The target is a transposase from Gammaproteobacteria.

Target sequence: MWRPYIRVIRERCSQAVHIPDRFHIVAKMNDALDDVRAEEARALARNGREPVFKKSRWCLLKRVGNLTVNQKGRLKELLRYNLKSVRAYLLKEDFQQLWTYQSPTWAGKFLDTWCTTALRSRIEPMKKIARMCRRHRPLILNWFKAKGAIS

Starting nanobody, numbered sequentially along the chain: EVQLVESGGRLVRTGGSLRLSCAASGFTRGIIMYGWFRQAPGKEREVVAAIDLVYRETWHADFVKGRFTISRDNAKNTVYLQMNSLKPEDTAVYYCAAGAAIEKGPDYELEKYWGQGTQVTVSS

All structures and binding effects described here are computed rather than measured.

Variant Y34L, evaluated against the target, shows a large loss in predicted affinity. Binder Y34, in CDR1, only grazes target L61, yet with leucine there the model cannot place the nanobody reliably. So slight a contact does not explain the result; the aromatic ring may instead support the binder's own loop structure. The starting design remains the running best.

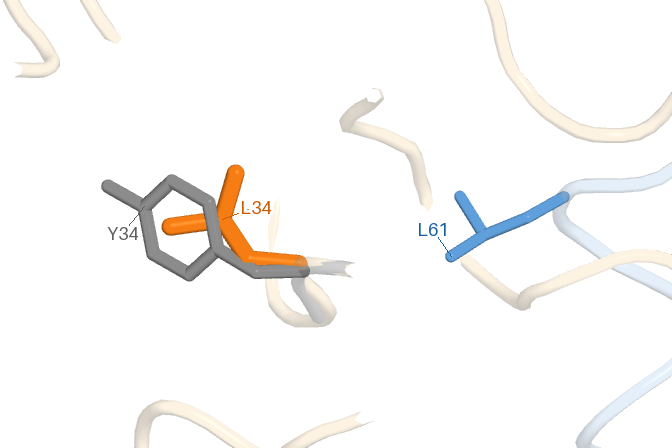
Y34L overlaid on the earlier pose near target L61, with the old side chain gray, the new one orange and the target blue. Here and below, any dashes link polar atoms that lie close in one sampled model; a bond that most other predictions lack is treated as absent in the text.

The combination of Y34M, R56E, P106T and K112L seems to hurt predicted binding badly. In the running best, CDR2 residue R56 forms a salt bridge with target D34, while CDR3 residue K112 hydrogen-bonds to the backbone of target L60 and K62. Glutamate would repel D34, and a leucine side chain cannot donate hydrogen bonds. Binder Y34 and P106 have only marginal contacts. No dependable complex emerges, and the blame cannot be assigned to any one mutation.

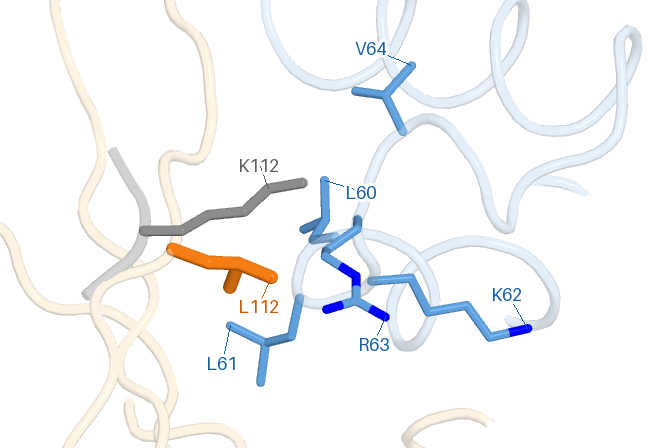
K112L overlaid on the earlier pose, beside target L60, L61 and K62.

With V54N, the binder is predicted to underperform the running best by a wide margin. V54, in CDR2, nestles against target S85, V86 and Y89 while its backbone hydrogen-bonds to target R37. The variant has no well-defined binding mode, probably because a polar amide is costly to bury on this largely nonpolar patch.

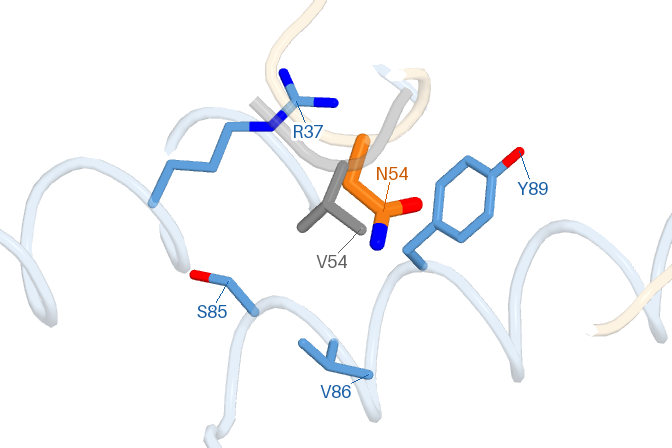
V54N overlaid on the earlier pose, with target R37, S85, V86 and Y89.

Given Y34I, I51W, D107Q and Y108W, the model expects greatly diminished binding. In CDR3, Y108 originally rests on target V86, R87 and L90, and D107 on target R80; I51, in CDR2, just brushes target W58. The tryptophans may be too bulky, but the variant's placement is uncertain, and losing binder Y34 could be enough by itself.

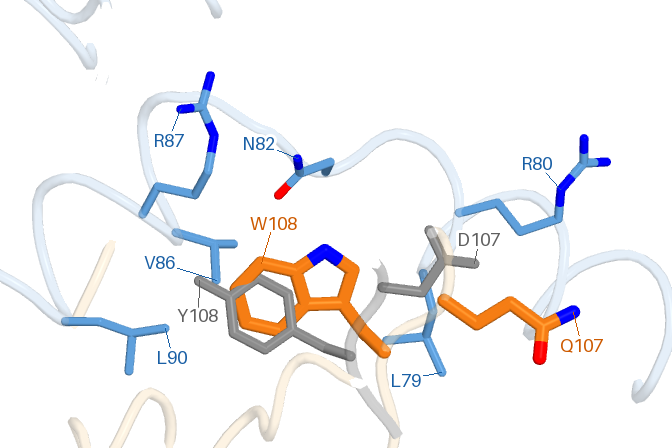
Y108W and D107Q, with target R80, V86, R87 and L90.

Introduced into CDR1, M33E and G35D give a predicted affinity that is severely compromised. Binder M33 lies against target W58, L60 and L61, with G35 at the edge of the same leucine patch. The model finds no convincing arrangement for the variant. A likely reason is that carboxylates would have to shed water against a hydrophobic surface that offers little in return.

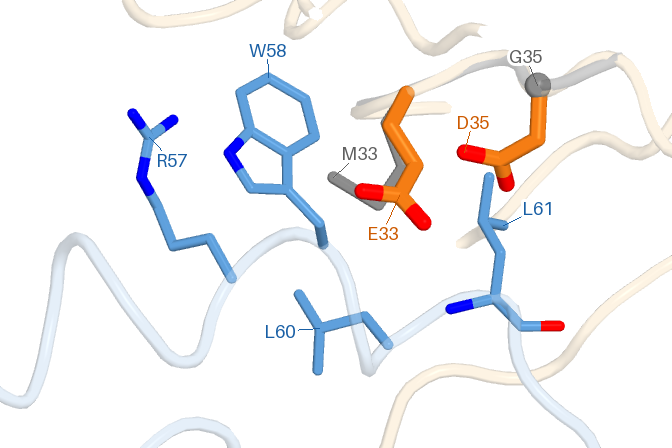
M33E and G35D overlaid on the earlier pose, with target W58, L60 and L61.

The variant carrying R29N, A50Y, Y55N and L110V shows a large loss in computed affinity. Binder R29 normally pairs with target D94, Y55 hydrogen-bonds to target E40 and lies against R37 and R57, and L110 meets target L60. Shorter side chains may fail to reach these partners, while tyrosine in place of A50 may crowd target W58. With no reliable structure, these possibilities stay unresolved.

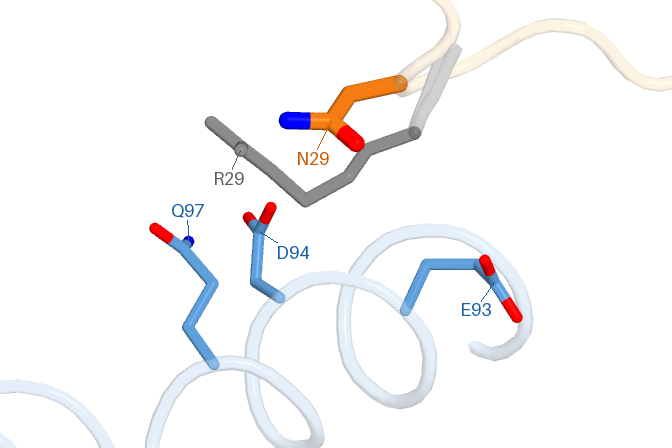
R29N overlaid on the earlier pose, with target E93, D94 and Q97.

On its own, R29P appears to hurt modelled binding severely. This CDR1 arginine lies along target E93 and Q97 and forms the salt bridge to D94, a good match for an acidic stretch of helix. Proline removes the charge and reach and also restricts the backbone. Any of these effects could explain why the nanobody no longer docks convincingly.

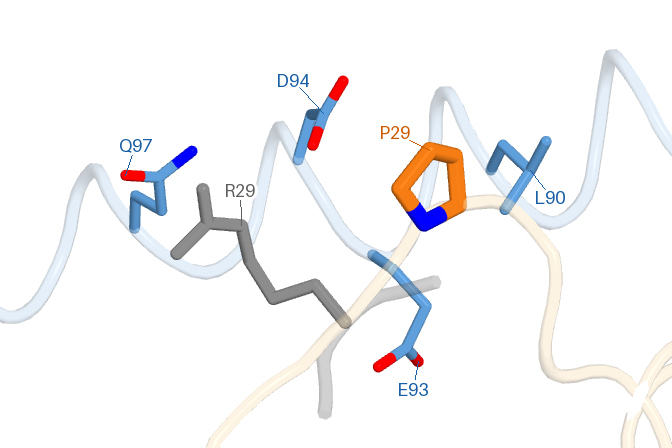
R29P overlaid on the earlier pose, with target L90, E93, D94 and Q97.

Assessed with E57R, the binder falls far below the running best in predicted binding. Binder E57, in CDR2, forms a salt bridge with the target's R57. Reversing the charge would turn that attraction into repulsion, which plausibly accounts for the lack of a well-defined complex.

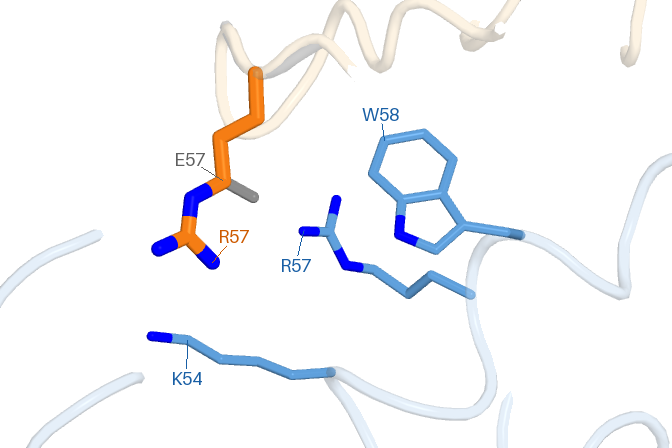
Binder mutation E57R overlaid on the earlier pose, with target K54, R57 and W58.

Given P106T, the model expects improved binding. This CDR3 position remains peripheral: proline grazes target N82, and threonine grazes L83. The larger changes occur elsewhere. Binder E103 gains a salt bridge to target R87, I32 reaches target V86, and Y108 trades target L90 for L79. Removing proline may let the loop settle differently. The result also suggests that P106T was not the culprit in its earlier combination. This variant becomes the running best.

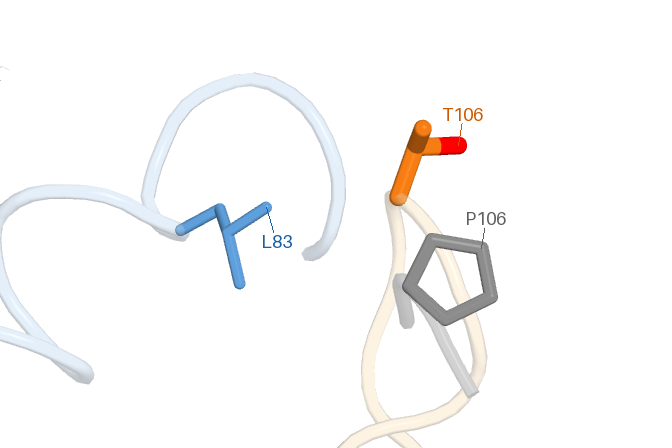
P106T beside target L83.

Introduced together, I32W, M33W, G35K and E57Q leave predicted affinity badly compromised. Binder I32 fits against target V86 and Y89, and M33 against target R57, W58 and L61, where tryptophans may not find room. G35K adds bulk and charge near target L61, and E57Q gives up the charge that pairs with target R57. The model cannot settle on a complex, and no single cause is isolated.

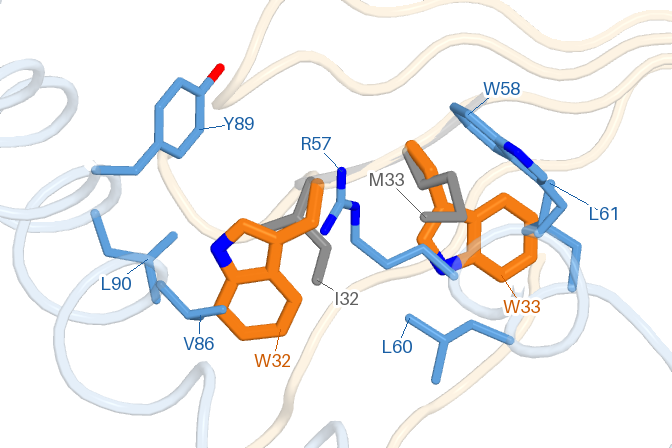
I32W and M33W overlaid on the earlier pose, with target W58, L61, V86 and Y89.

Variant D107G shows essentially no change in predicted affinity. The CDR3 aspartate only skims target R80 and L83, and glycine skims the same residues along with L79. The side chain apparently contributes little here. The running best keeps D107.

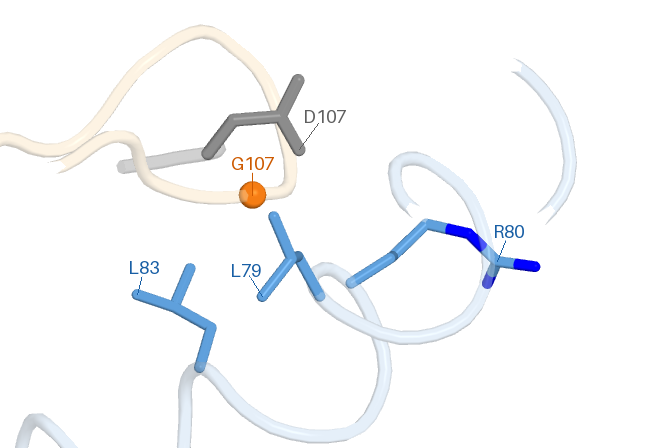
D107G with target L79, R80 and L83.

The set R29S, I32F, L53V and Y55F seems to do great harm to computed binding. Y55F removes the hydroxyl from a residue that hydrogen-bonds to target E40 and N82, and R29S removes the charge facing target D94. I32F and L53V reshape the surface that meets target Y89. No trustworthy structure results. The outcome fits the earlier sensitivity of binder R29, although any of the mutations may contribute.

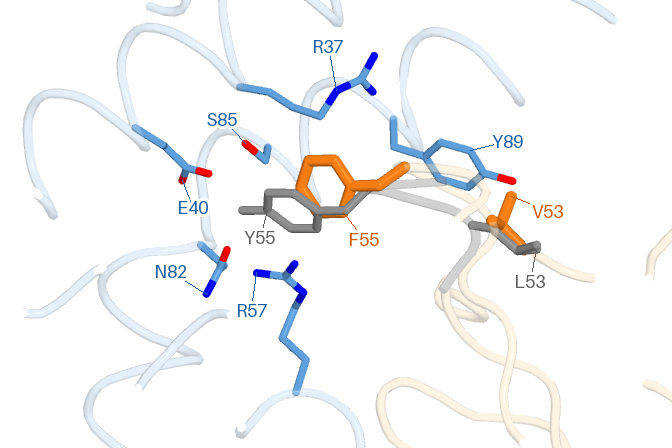
Y55F and L53V overlaid on the earlier pose, with target R37, E40, N82 and Y89.

With Y34M, Y55F, R56E and E103G, the binder is predicted to perform far worse than the running best. Binder R56 and E103 can no longer form their salt bridges to target D34 and R87, respectively, and the Y55 hydroxyl is again missing. Glutamate at position 56 might suit the nearby target R37, but no credible complex supports that idea. The replacement of binder Y34 further confounds the comparison.

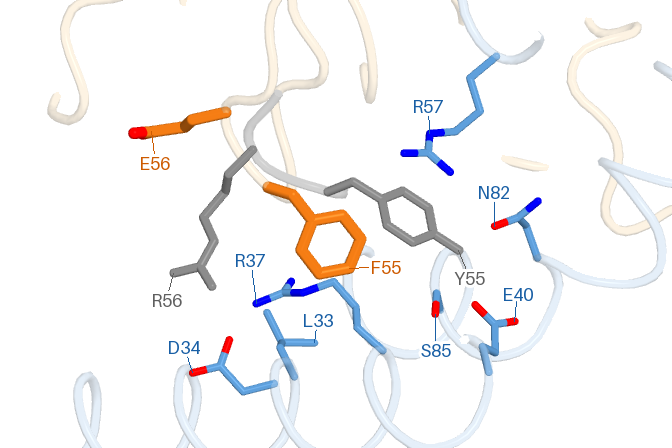
Y55F and R56E overlaid on the earlier pose, with target D34, R37, E40 and N82.

Given L53D, R56Y, Y108F and K112R, the model expects sharply diminished binding. L53D places a charge against the ring of target Y89, and R56Y forfeits the salt bridge to target D34. The other mutations are conservative, although arginine may not reproduce the geometry with which K112 meets the backbone of target L60 and K62. The variant cannot be positioned with confidence, so these remain inferences.

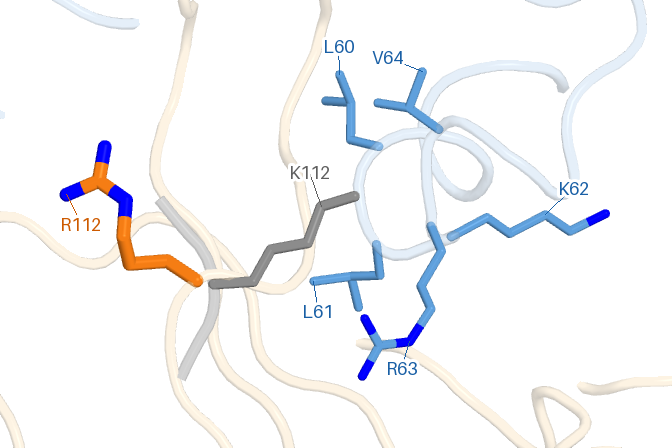
K112R overlaid on the earlier pose, beside target L60, L61 and K62.

Introduced into the binder, G30S, M33Q, G99L and L110Y give an improved predicted affinity. In CDR3, G99 has no persistent contact, whereas leucine reaches target L60. Y110 keeps its predecessor's contact with L60 and extends to target L79. In CDR1, Q33 still lies against target W58 and L61 and adds a hydrogen bond to the backbone of target R57; unlike the glutamate tried earlier, glutamine is neutral and can act as a donor. S30, like glycine, only brushes target L90.

Fuller coverage of the target's leucines may outweigh the losses, which include binder D52's salt bridge to target R57, but no mutation can be credited alone. All four are carried into the new running best.

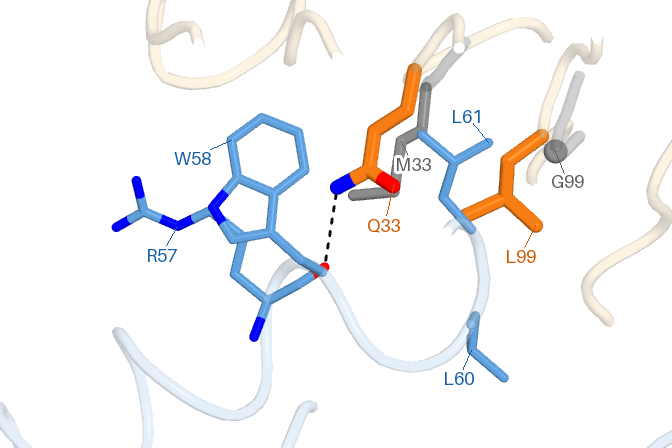
M33Q and G99L with target R57, W58, L60 and L61.

The variant with S30I, T106P, Y110L and E111I shows a loss in predicted affinity. I30 gains packing against target Y89, L90 and E93, but its neighbour R29 loses its hold on target E93 and Q97. Leucine at 110 barely reaches target L60 and L79, which tyrosine covered. P106 only grazes target R87, and position 111 makes no lasting contact either way. The new packing apparently fails to repay what is given up, and the running best stands.

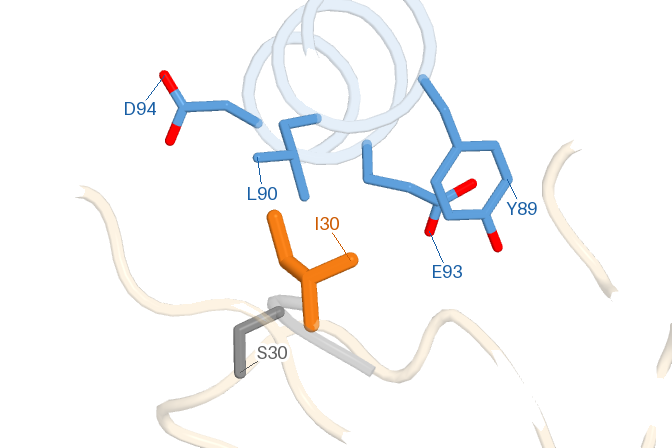
S30I with target Y89, L90, E93 and D94.

Together, E103P and D107G seem to help predicted binding. In the running best, E103 is only in glancing contact with target R87, and D107 with target K76 and L83. Afterward, P103 has no stable contact and G107 just brushes target N82. Elsewhere, binder F37 and E57 gain packing on target L61 and W58, respectively, while Q33 loses its packing and Y55 its hydrogen bond to target E40.

These exchanges do not clearly explain the gain, which may reflect a change in CDR3 shape. D107G alone was neutral, but in a different background, so E103P cannot take sole credit. Both mutations join the running best.

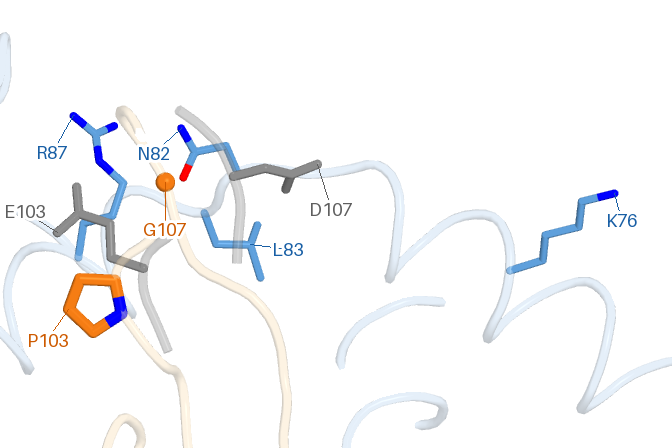
D107G and E103P with target K76, N82, L83 and R87.

With A101F, the binder is predicted to underperform the running best. This CDR3 alanine touches target L90, and phenylalanine extends to L83 and V86 as well. Binder Q33 and Y55 recover their lost contacts, but T106 loses a backbone hydrogen bond to target N82, and E57 no longer lies against target W58. The larger ring may displace the loop: extra local packing need not improve the whole interface. Alanine is retained.

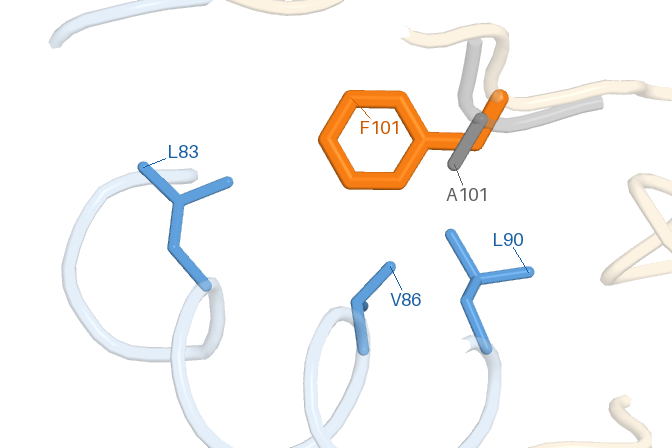
A101F with target L83, V86 and L90.

The best design overall carries G30S, M33Q, G99L, E103P, P106T, D107G and L110Y. Its interface is modelled with confidence, and its predicted binding is far better than that of the starting nanobody.

Final sequence: EVQLVESGGRLVRTGGSLRLSCAASGFTRSIIQYGWFRQAPGKEREVVAAIDLVYRETWHADFVKGRFTISRDNAKNTVYLQMNSLKPEDTAVYYCAALAAIPKGTGYEYEKYWGQGTQVTVSS

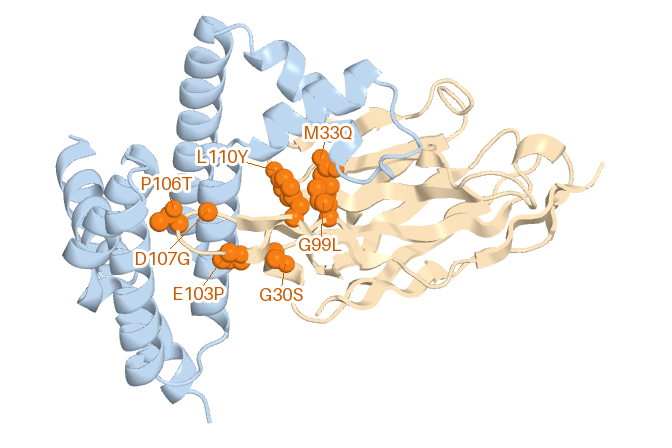
The final complex, with the target pale blue, the binder pale orange and side chains that differ from the start as orange spheres.

Against this target, the predictions favor a binder that covers the hydrophobic patch formed by target W58, L60 and L61. Binder A50 and W59 meet the tryptophan, while F37, L99 and Y110 supply nonpolar and aromatic surface for the leucines. Hydrogen-bond donors, Q33 and K112, engage the adjacent target backbone. Along target V86, Y89 and L90, the favored design uses compact nonpolar side chains at I32, L53, V54 and A101, together with the aromatic Y108.

Around these patches, the predictions favor complementary charge: binder D52 and E57 facing target R57, binder R56 facing target D34, and binder R29 along the acidic helix near target E93 and Q97. Binder Y55 keeps its ring against target R37 and R57, although its hydrogen bond to E40 appears dispensable. The loosely contacting CDR3 positions 103, 106 and 107 leave room for adjusting the loop.

The changes most clearly disfavored, each tested alone in the binder, are a polar amide at 54, charge reversal at 57, proline at 29, a bulky ring at 101 and leucine in place of Y34, even though that tyrosine hardly touches the target. Combined mutations also suggest keeping new charges away from the hydrophobic patches.